A tyrosine set among the acidic residues of a helical stretch marked the binding site on the target, the SMI1/KNR4 family protein SUKH-1 from Eubacteriales. Nearby loops added an aspartate and a hydrophobic phenylalanine–isoleucine pair. The binder was a nanobody, numbered here sequentially along its chain rather than by an antibody scheme. All structures and binding effects were computed, not measured.

Target sequence: MRSETIKLLKNLIDSTSSELNIHDYTGMTGLLSNDYRDFLNQYNGGEGNIGENTYLHLWNFEDIEELNDDYGSAEFLTDIILIGSDGGDAAYGINSKGKYIEVPFIGMDDDEVNVIAGDFDGFIEYLNNKQ

Starting nanobody: EVQLVESGGGTVQPGGSLRLSCEVSGTGVYIPRVGWDRQAPGKQRELVATIVGENPPVYADSVKGRFAISRDKDKNTVYLEMNNLKPEDTAVYYCDVRFKDLITGERYNSWGQGTQVTVSS

Predicted complex (target, then binder):
Amino acid sequence: MRSETIKLLKNLIDSTSSELNIHDYTGMTGLLSNDYRDFLNQYNGGEGNIGENTYLHLWNFEDIEELNDDYGSAEFLTDIILIGSDGGDAAYGINSKGKYIEVPFIGMDDDEVNVIAGDFDGFIEYLNNKQ
Amino acid sequence: EVQLVESGGGTVQPGGSLRLSCEVSGTGVYIPRVGWDRQAPGKQRELVATIVGENPPVYADSVKGRFAISRDKDKNTVYLEMNNLKPEDTAVYYCDVRFKDLITGERYNSWGQGTQVTVSS
């Protein structure tokens, strides 16, 4: 994770425990990319503003599988795990290629998926520049 | 098994307001998701508002800023406050829940019978 990414995440990660989080990535969480697993092992999610216009809520590891099941994401999306939201109508997730995606919660469908970044640093940069 | 009873529908003029209620009954269940669908004549059923867990409510673009979903866990009741109603809001509105059986852990979706909302112009 680049130092610029850490700066952009400061408000989000200041609200989480700094304790080491070693997780087993099984079941649906097996779809999580290696760089996102590194993030979760260190900060275990968080929420806050990214840039001037974007709120980001990244779910705790313990909640990810349950929230995907509660939203029913597997009923609408193929090989995508949701990881959080903008605090509103946009969901964020990771596809089977480790790419970061944006999709609406309402009308959720493979056809509505937008690939927005190739890695976690790119994902945070995208959100920082989002209007 | 969960039972859902919608109420509060009716006929209003454009710009009017309605409050829908959905009473949820059942024992031995947890209800992680509540919401409202609608189905207009000749159209597919669409989700218009939902609440999942402790997350903020989510709305369809067509109703955002006009509709407000809320949940009273003490009364096991889901509400949809509909303001500034438009003719295109005319539909049957269905309470939509996903519940989890506390003994088996199995999850099920359930819908009510629906309540008609008509916005006449």

In the starting model, CDR1, CDR3 and part of CDR2 faced the target helix around D70 and Y71. The rest of CDR2 and the adjoining framework met target D89, F105 and I106. Every change was made in the binder, and each variant was built from and compared with the working design, the best obtained up to that point.

R107→N + N109→L altered CDR3, where R107 formed salt bridges with target E66, D69 and D70 and N109 grazed target E75. The pair was predicted to destabilize the complex and was dropped. No reliable binding geometry emerged. Two shorter or less polar side chains may have engaged the acidic helix poorly, but their effects could not be separated.

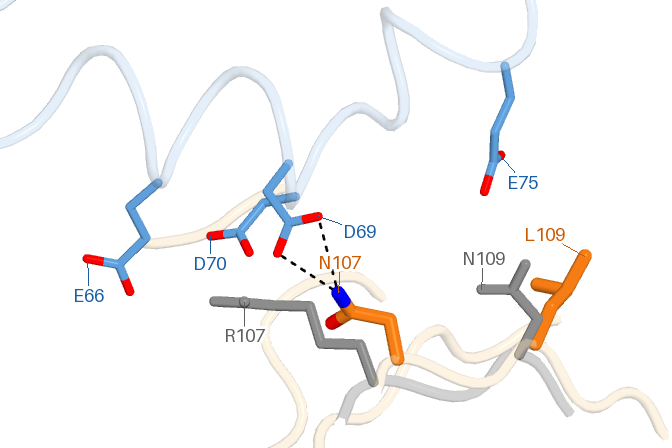
R107→N + N109→L, with old side chains in gray, new ones in orange and target E66, D69, D70 and E75 in blue. Throughout, dashed lines are the polar contacts of just the one model drawn; the text follows the consensus of the predictions, so the two can differ.

Y59→E replaced a CDR2 tyrosine that hydrogen-bonded to target D89 through its backbone. Predicted stability stayed about level, and tyrosine was retained. The glutamate only brushed target I106, and binder K64 lost its salt bridge to target D89, while binder N109 gained a hydrogen bond to target E75. These and other shifts may have offset one another.

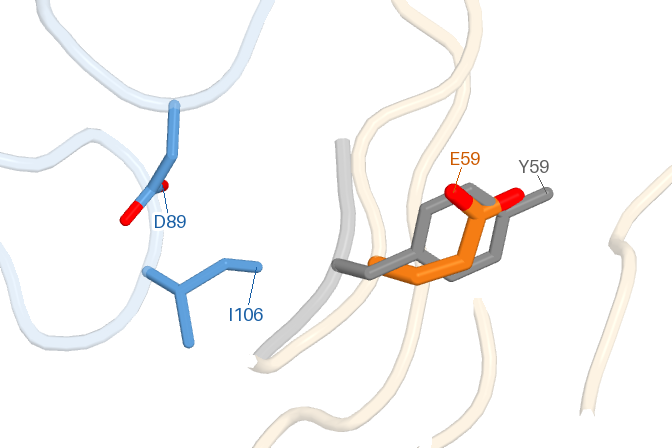
Y59→E beside target D89 and I106.

V58→A trimmed a CDR2 valine that rested against target D89, F105 and I106. This was predicted to stabilize the complex, and A58 entered the working design. Alanine kept both hydrophobic partners but no longer touched D89. A methyl group was probably enough for this patch, whereas the branched valine may have crowded the charged aspartate.

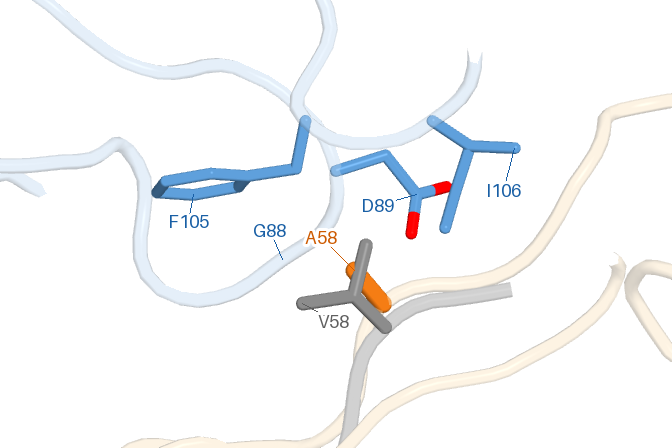
V58→A with target G88, D89, F105 and I106.

P56→T exchanged the CDR2 proline lying against target G87. A large destabilization was predicted, so proline stayed. The variant could not be placed on the target with confidence. Because proline restricts the backbone, it may have held CDR2 in a shape that suited the site.

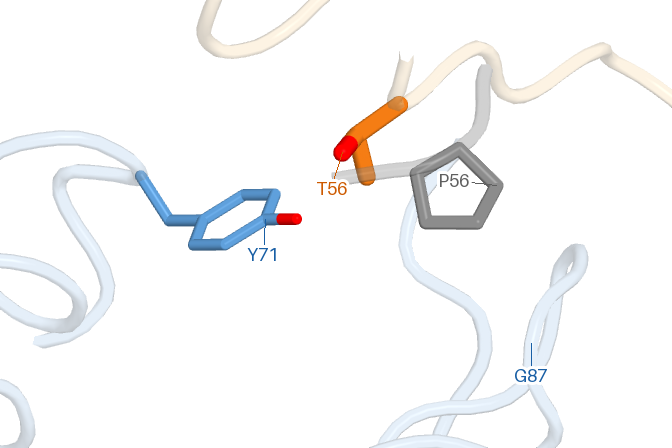
P56→T laid onto the earlier design's pose, near target Y71 and G87.

In CDR1, R33→Y replaced an arginine that hydrogen-bonded to the backbone of target Y71. The change was predicted to destabilize the complex strongly and was discarded. Its model was too uncertain to show new contacts. A long, flexible arginine can reach a backbone carbonyl from angles that a rigid ring probably could not match.

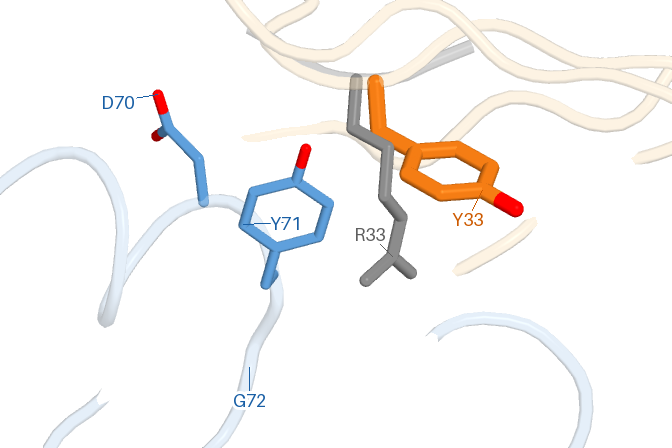
R33→Y with target D70, Y71 and G72.

Y30→R + N55→M combined changes in CDR1, where Y30 made slight contact with target E66, and CDR2, where N55 hydrogen-bonded to target Y71. Together they were predicted to stabilize the complex, and both were carried forward. R30 formed salt bridges with target E66 and D70, while M55 lay against target H57, W59 and Y71. Either charge pairing or the fit of a flexible, nonpolar chain among aromatic rings could have helped, and this variant alone did not distinguish them.

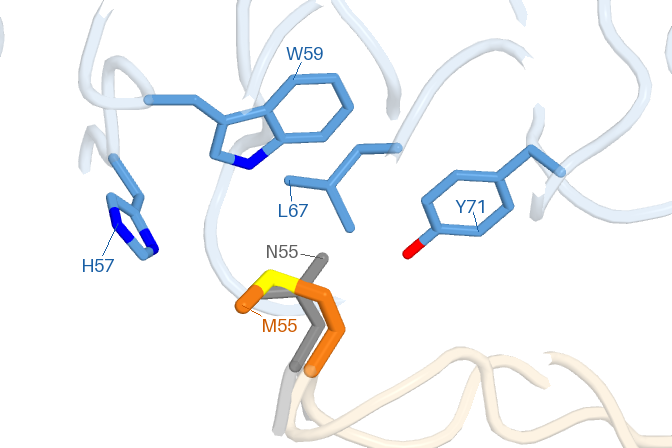
N55→M among target H57, W59, L67 and Y71.

V52→F enlarged a CDR2 residue in contact with target D70 and Y71. The complex was predicted to be greatly destabilized, and valine was kept. No dependable pose was found. Valine already sat close to the helix, so there was probably too little room for a phenyl ring.

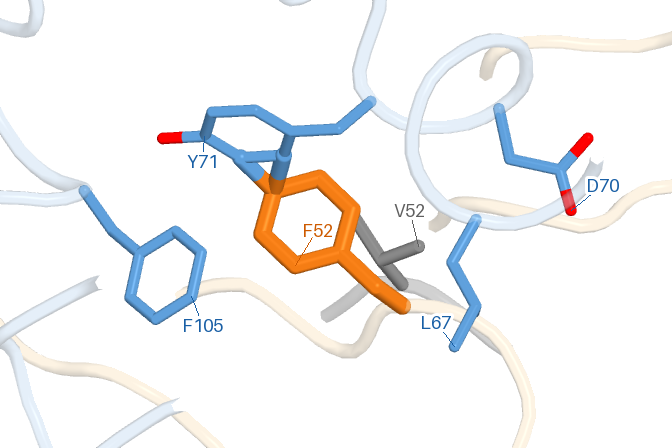
V52→F with target L67, D70, Y71 and F105.

R30→N removed the arginine paired with target E66 and D70. It was predicted to leave stability essentially unchanged, and R30 remained. Asparagine made no persistent target contact, although binder R33 gained a hydrogen bond to the backbone of target D70. The salt bridges therefore seemed dispensable. That pointed to M55 as the likelier source of the earlier gain, though a benefit from removing Y30 was not excluded.

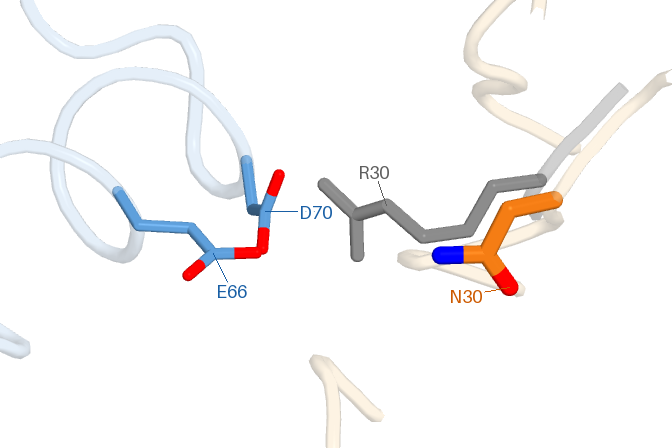
R30→N beside target E66 and D70.

N109→R introduced a positive charge at a CDR3 position that only skimmed target E75. The prediction was a destabilized complex, and the change was not adopted. Arginine touched E75 just as lightly and formed no salt bridge. Elsewhere, binder R98 lost its packing against target D70 and binder M55 reached target L67. The added charge may have disturbed R98 without earning a partner of its own.

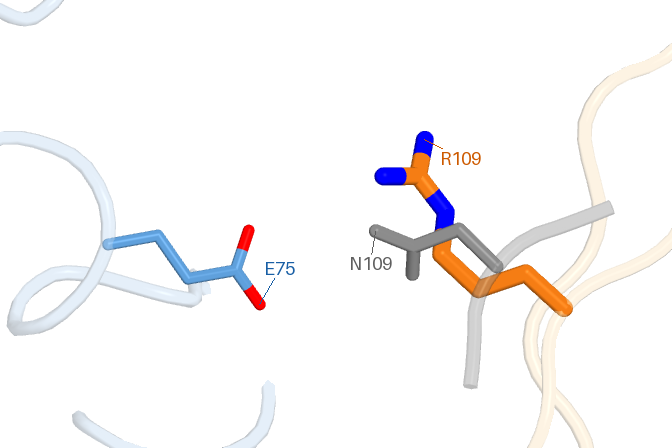
R109 in place of N109 (N109→R), shown with target E75.

R98→F replaced a CDR3 arginine that hydrogen-bonded to the backbone of target D69, leaned on target D70 and formed a salt bridge with target E75. The predicted effect was about neutral, so the working design kept arginine. Phenylalanine preserved only the D70 contact. However, binder K100 gained a salt bridge to target D69, binder R33 bonded to the D70 backbone, and binder M55 touched target L67, which may have made up for the losses.

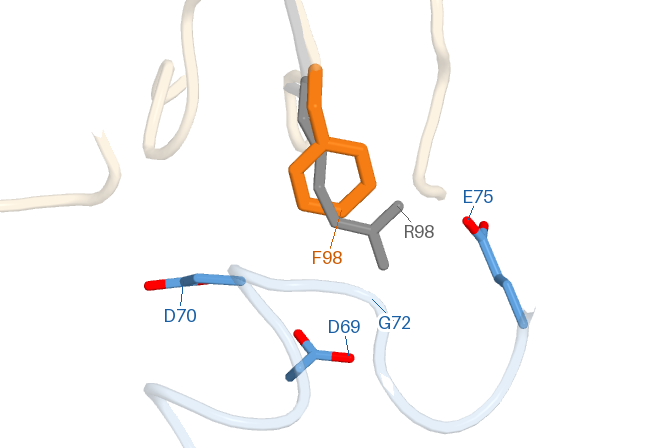
R98→F with target D69, D70, G72 and E75.

R107→Y exchanged an arginine that, in the working design, lay against target D69 and formed a salt bridge with it. Tyrosine was predicted to stabilize the complex and was adopted. It covered target D69 and D70 and hydrogen-bonded to D70. Binder N109 also gained a hydrogen bond to target E75, while binder R98 stopped packing against D70. A broad ring with a hydroxyl apparently suited this acidic surface better than a flexible, charged chain.

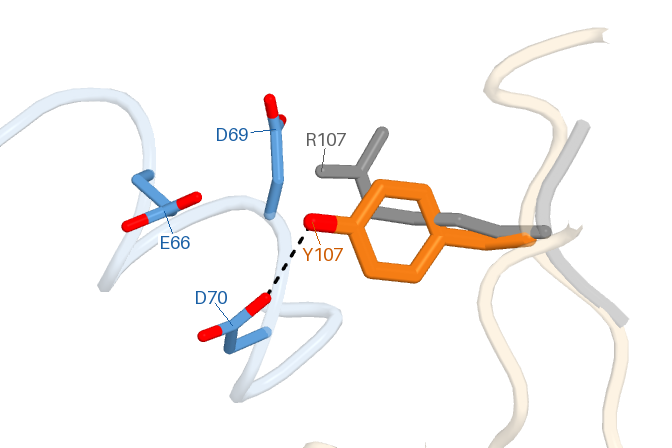
R107→Y with target E66, D69 and D70.

R98→K kept the charge of a residue that now hydrogen-bonded to the backbone of target D69 and D70 and paired with target E75. The substitution was predicted to destabilize the complex and was set aside. Lysine held the salt bridge and the D69 bond but lost the D70 bond, and binder N109 lost its bond to E75. New packing by binder T50 and M55 evidently did not compensate. Since phenylalanine had been tolerated, a broad, flat group may have mattered more here than charge, although that variant had been made before Y107 was present.

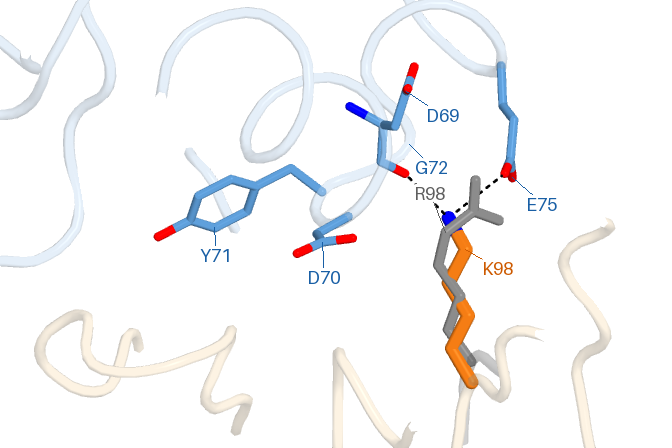
R98→K with target D69, D70, Y71, G72 and E75.

Y107→L + N109→Y changed both the tyrosine covering target D69 and D70 and the asparagine bonded to target E75. Marked destabilization was predicted, and neither change was kept. Leucine had no lasting contact with the target, whereas Y109 still hydrogen-bonded to E75 and binder K100 gained a salt bridge to D70. Loss of the ring at 107 was a plausible cause, but it was not tested apart from the added bulk at 109.

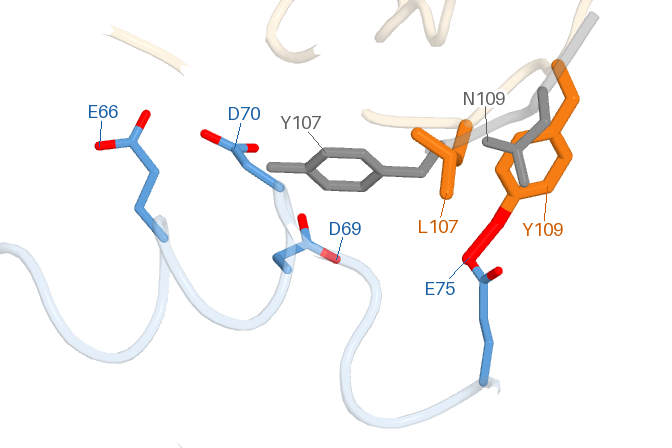
Y107→L + N109→Y with target E66, D69, D70 and E75.

Y107→H put a smaller ring in place of the tyrosine that spanned target D69 and D70 and hydrogen-bonded to the latter. Histidine was predicted to destabilize the complex, leaving Y107 in place. It touched D69 but lost D70, which suggested that the reach and hydroxyl of tyrosine contributed beyond aromatic character alone.

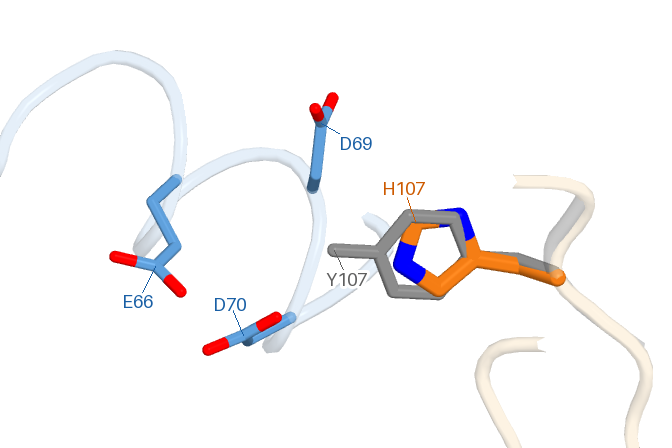
Y107→H with target E66, D69 and D70.

P32→K + P57→N replaced a CDR1 proline resting on target D70 and a CDR2 proline at the fringe of target G88 and D89. The combination was predicted to destabilize the complex severely and was dropped. The models gave no trustworthy arrangement. Either loop may have lost useful rigidity, but no contacts were available to explain the result.

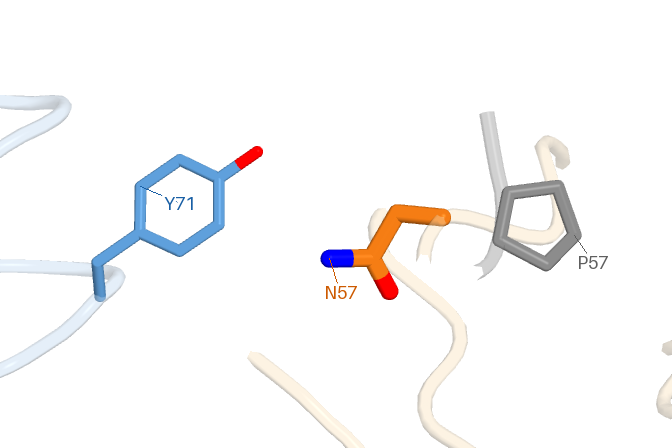
P57→N laid onto the earlier design's pose, with target Y71.

R33→N + M55→W shortened the residue bonded to the backbone of target Y71 and enlarged the one that, in the working design, touched target H57. A large loss of stability was predicted, and the working design stood. The binding geometry was unresolved. Asparagine may have been too short to replace arginine, in keeping with the sensitivity seen for R33→Y, and tryptophan may have been too bulky, but neither effect was isolated.

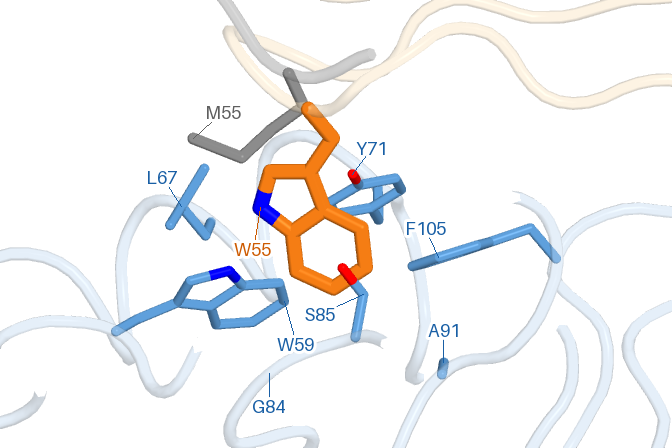
M55→W laid onto the earlier design's pose, with target residues including W59, L67, Y71 and F105.

V52→K placed a long, charged side chain where valine met target D70 and Y71. It was predicted to destabilize the complex sharply and was not retained. No credible pose resulted, despite the neighboring aspartate. As with phenylalanine, the likely difficulty was a larger residue in a snug space, here with the added cost of burying a charge.

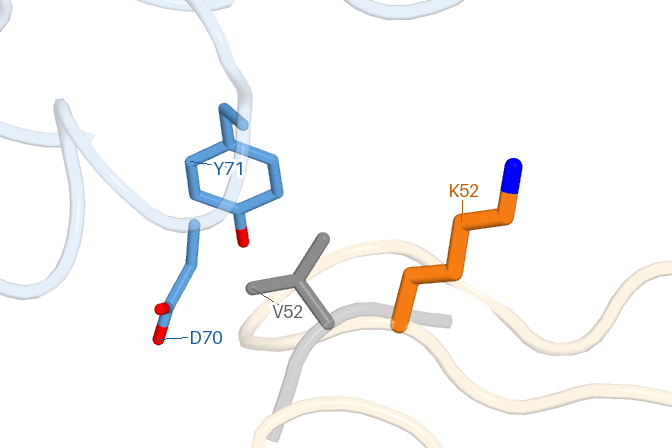
V52→K beside target D70 and Y71.

The best design overall carried Y30→R + N55→M + V58→A + R107→Y. Its interface was modelled with confidence, and its complex was predicted to be far more stable than the starting one.

Final nanobody: EVQLVESGGGTVQPGGSLRLSCEVSGTGVRIPRVGWDRQAPGKQRELVATIVGEMPPAYADSVKGRFAISRDKDKNTVYLEMNNLKPEDTAVYYCDVRFKDLITGEYYNSWGQGTQVTVSS

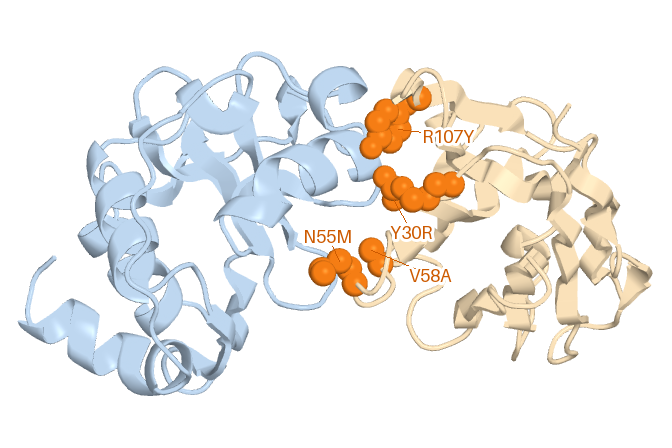
The whole final complex, with the target in pale blue, the binder in pale orange and side chains that differ from the start as orange spheres.

Taken together, the predictions favored a binder that fitted the shape of the target helix at D69, D70 and Y71 and hydrogen-bonded to it. On the binder, this meant tyrosine at 107, compact valine at 52 and arginine at 33 to reach the target backbone. Position 98 accepted arginine or phenylalanine but fared worse with lysine. In CDR2, the predictions favored a small alanine at 58 against target F105 and I106, proline at 56 against target G87, and probably methionine at 55 near target H57. Positive charge was not reliably rewarded by this acidic site: arginine was dispensable at binder position 30, unfavorable at 109 and surpassed by tyrosine at 107. The changes to avoid, by these predictions, were large side chains at 52, smaller replacements for Y107, and the loss of R33 or P56.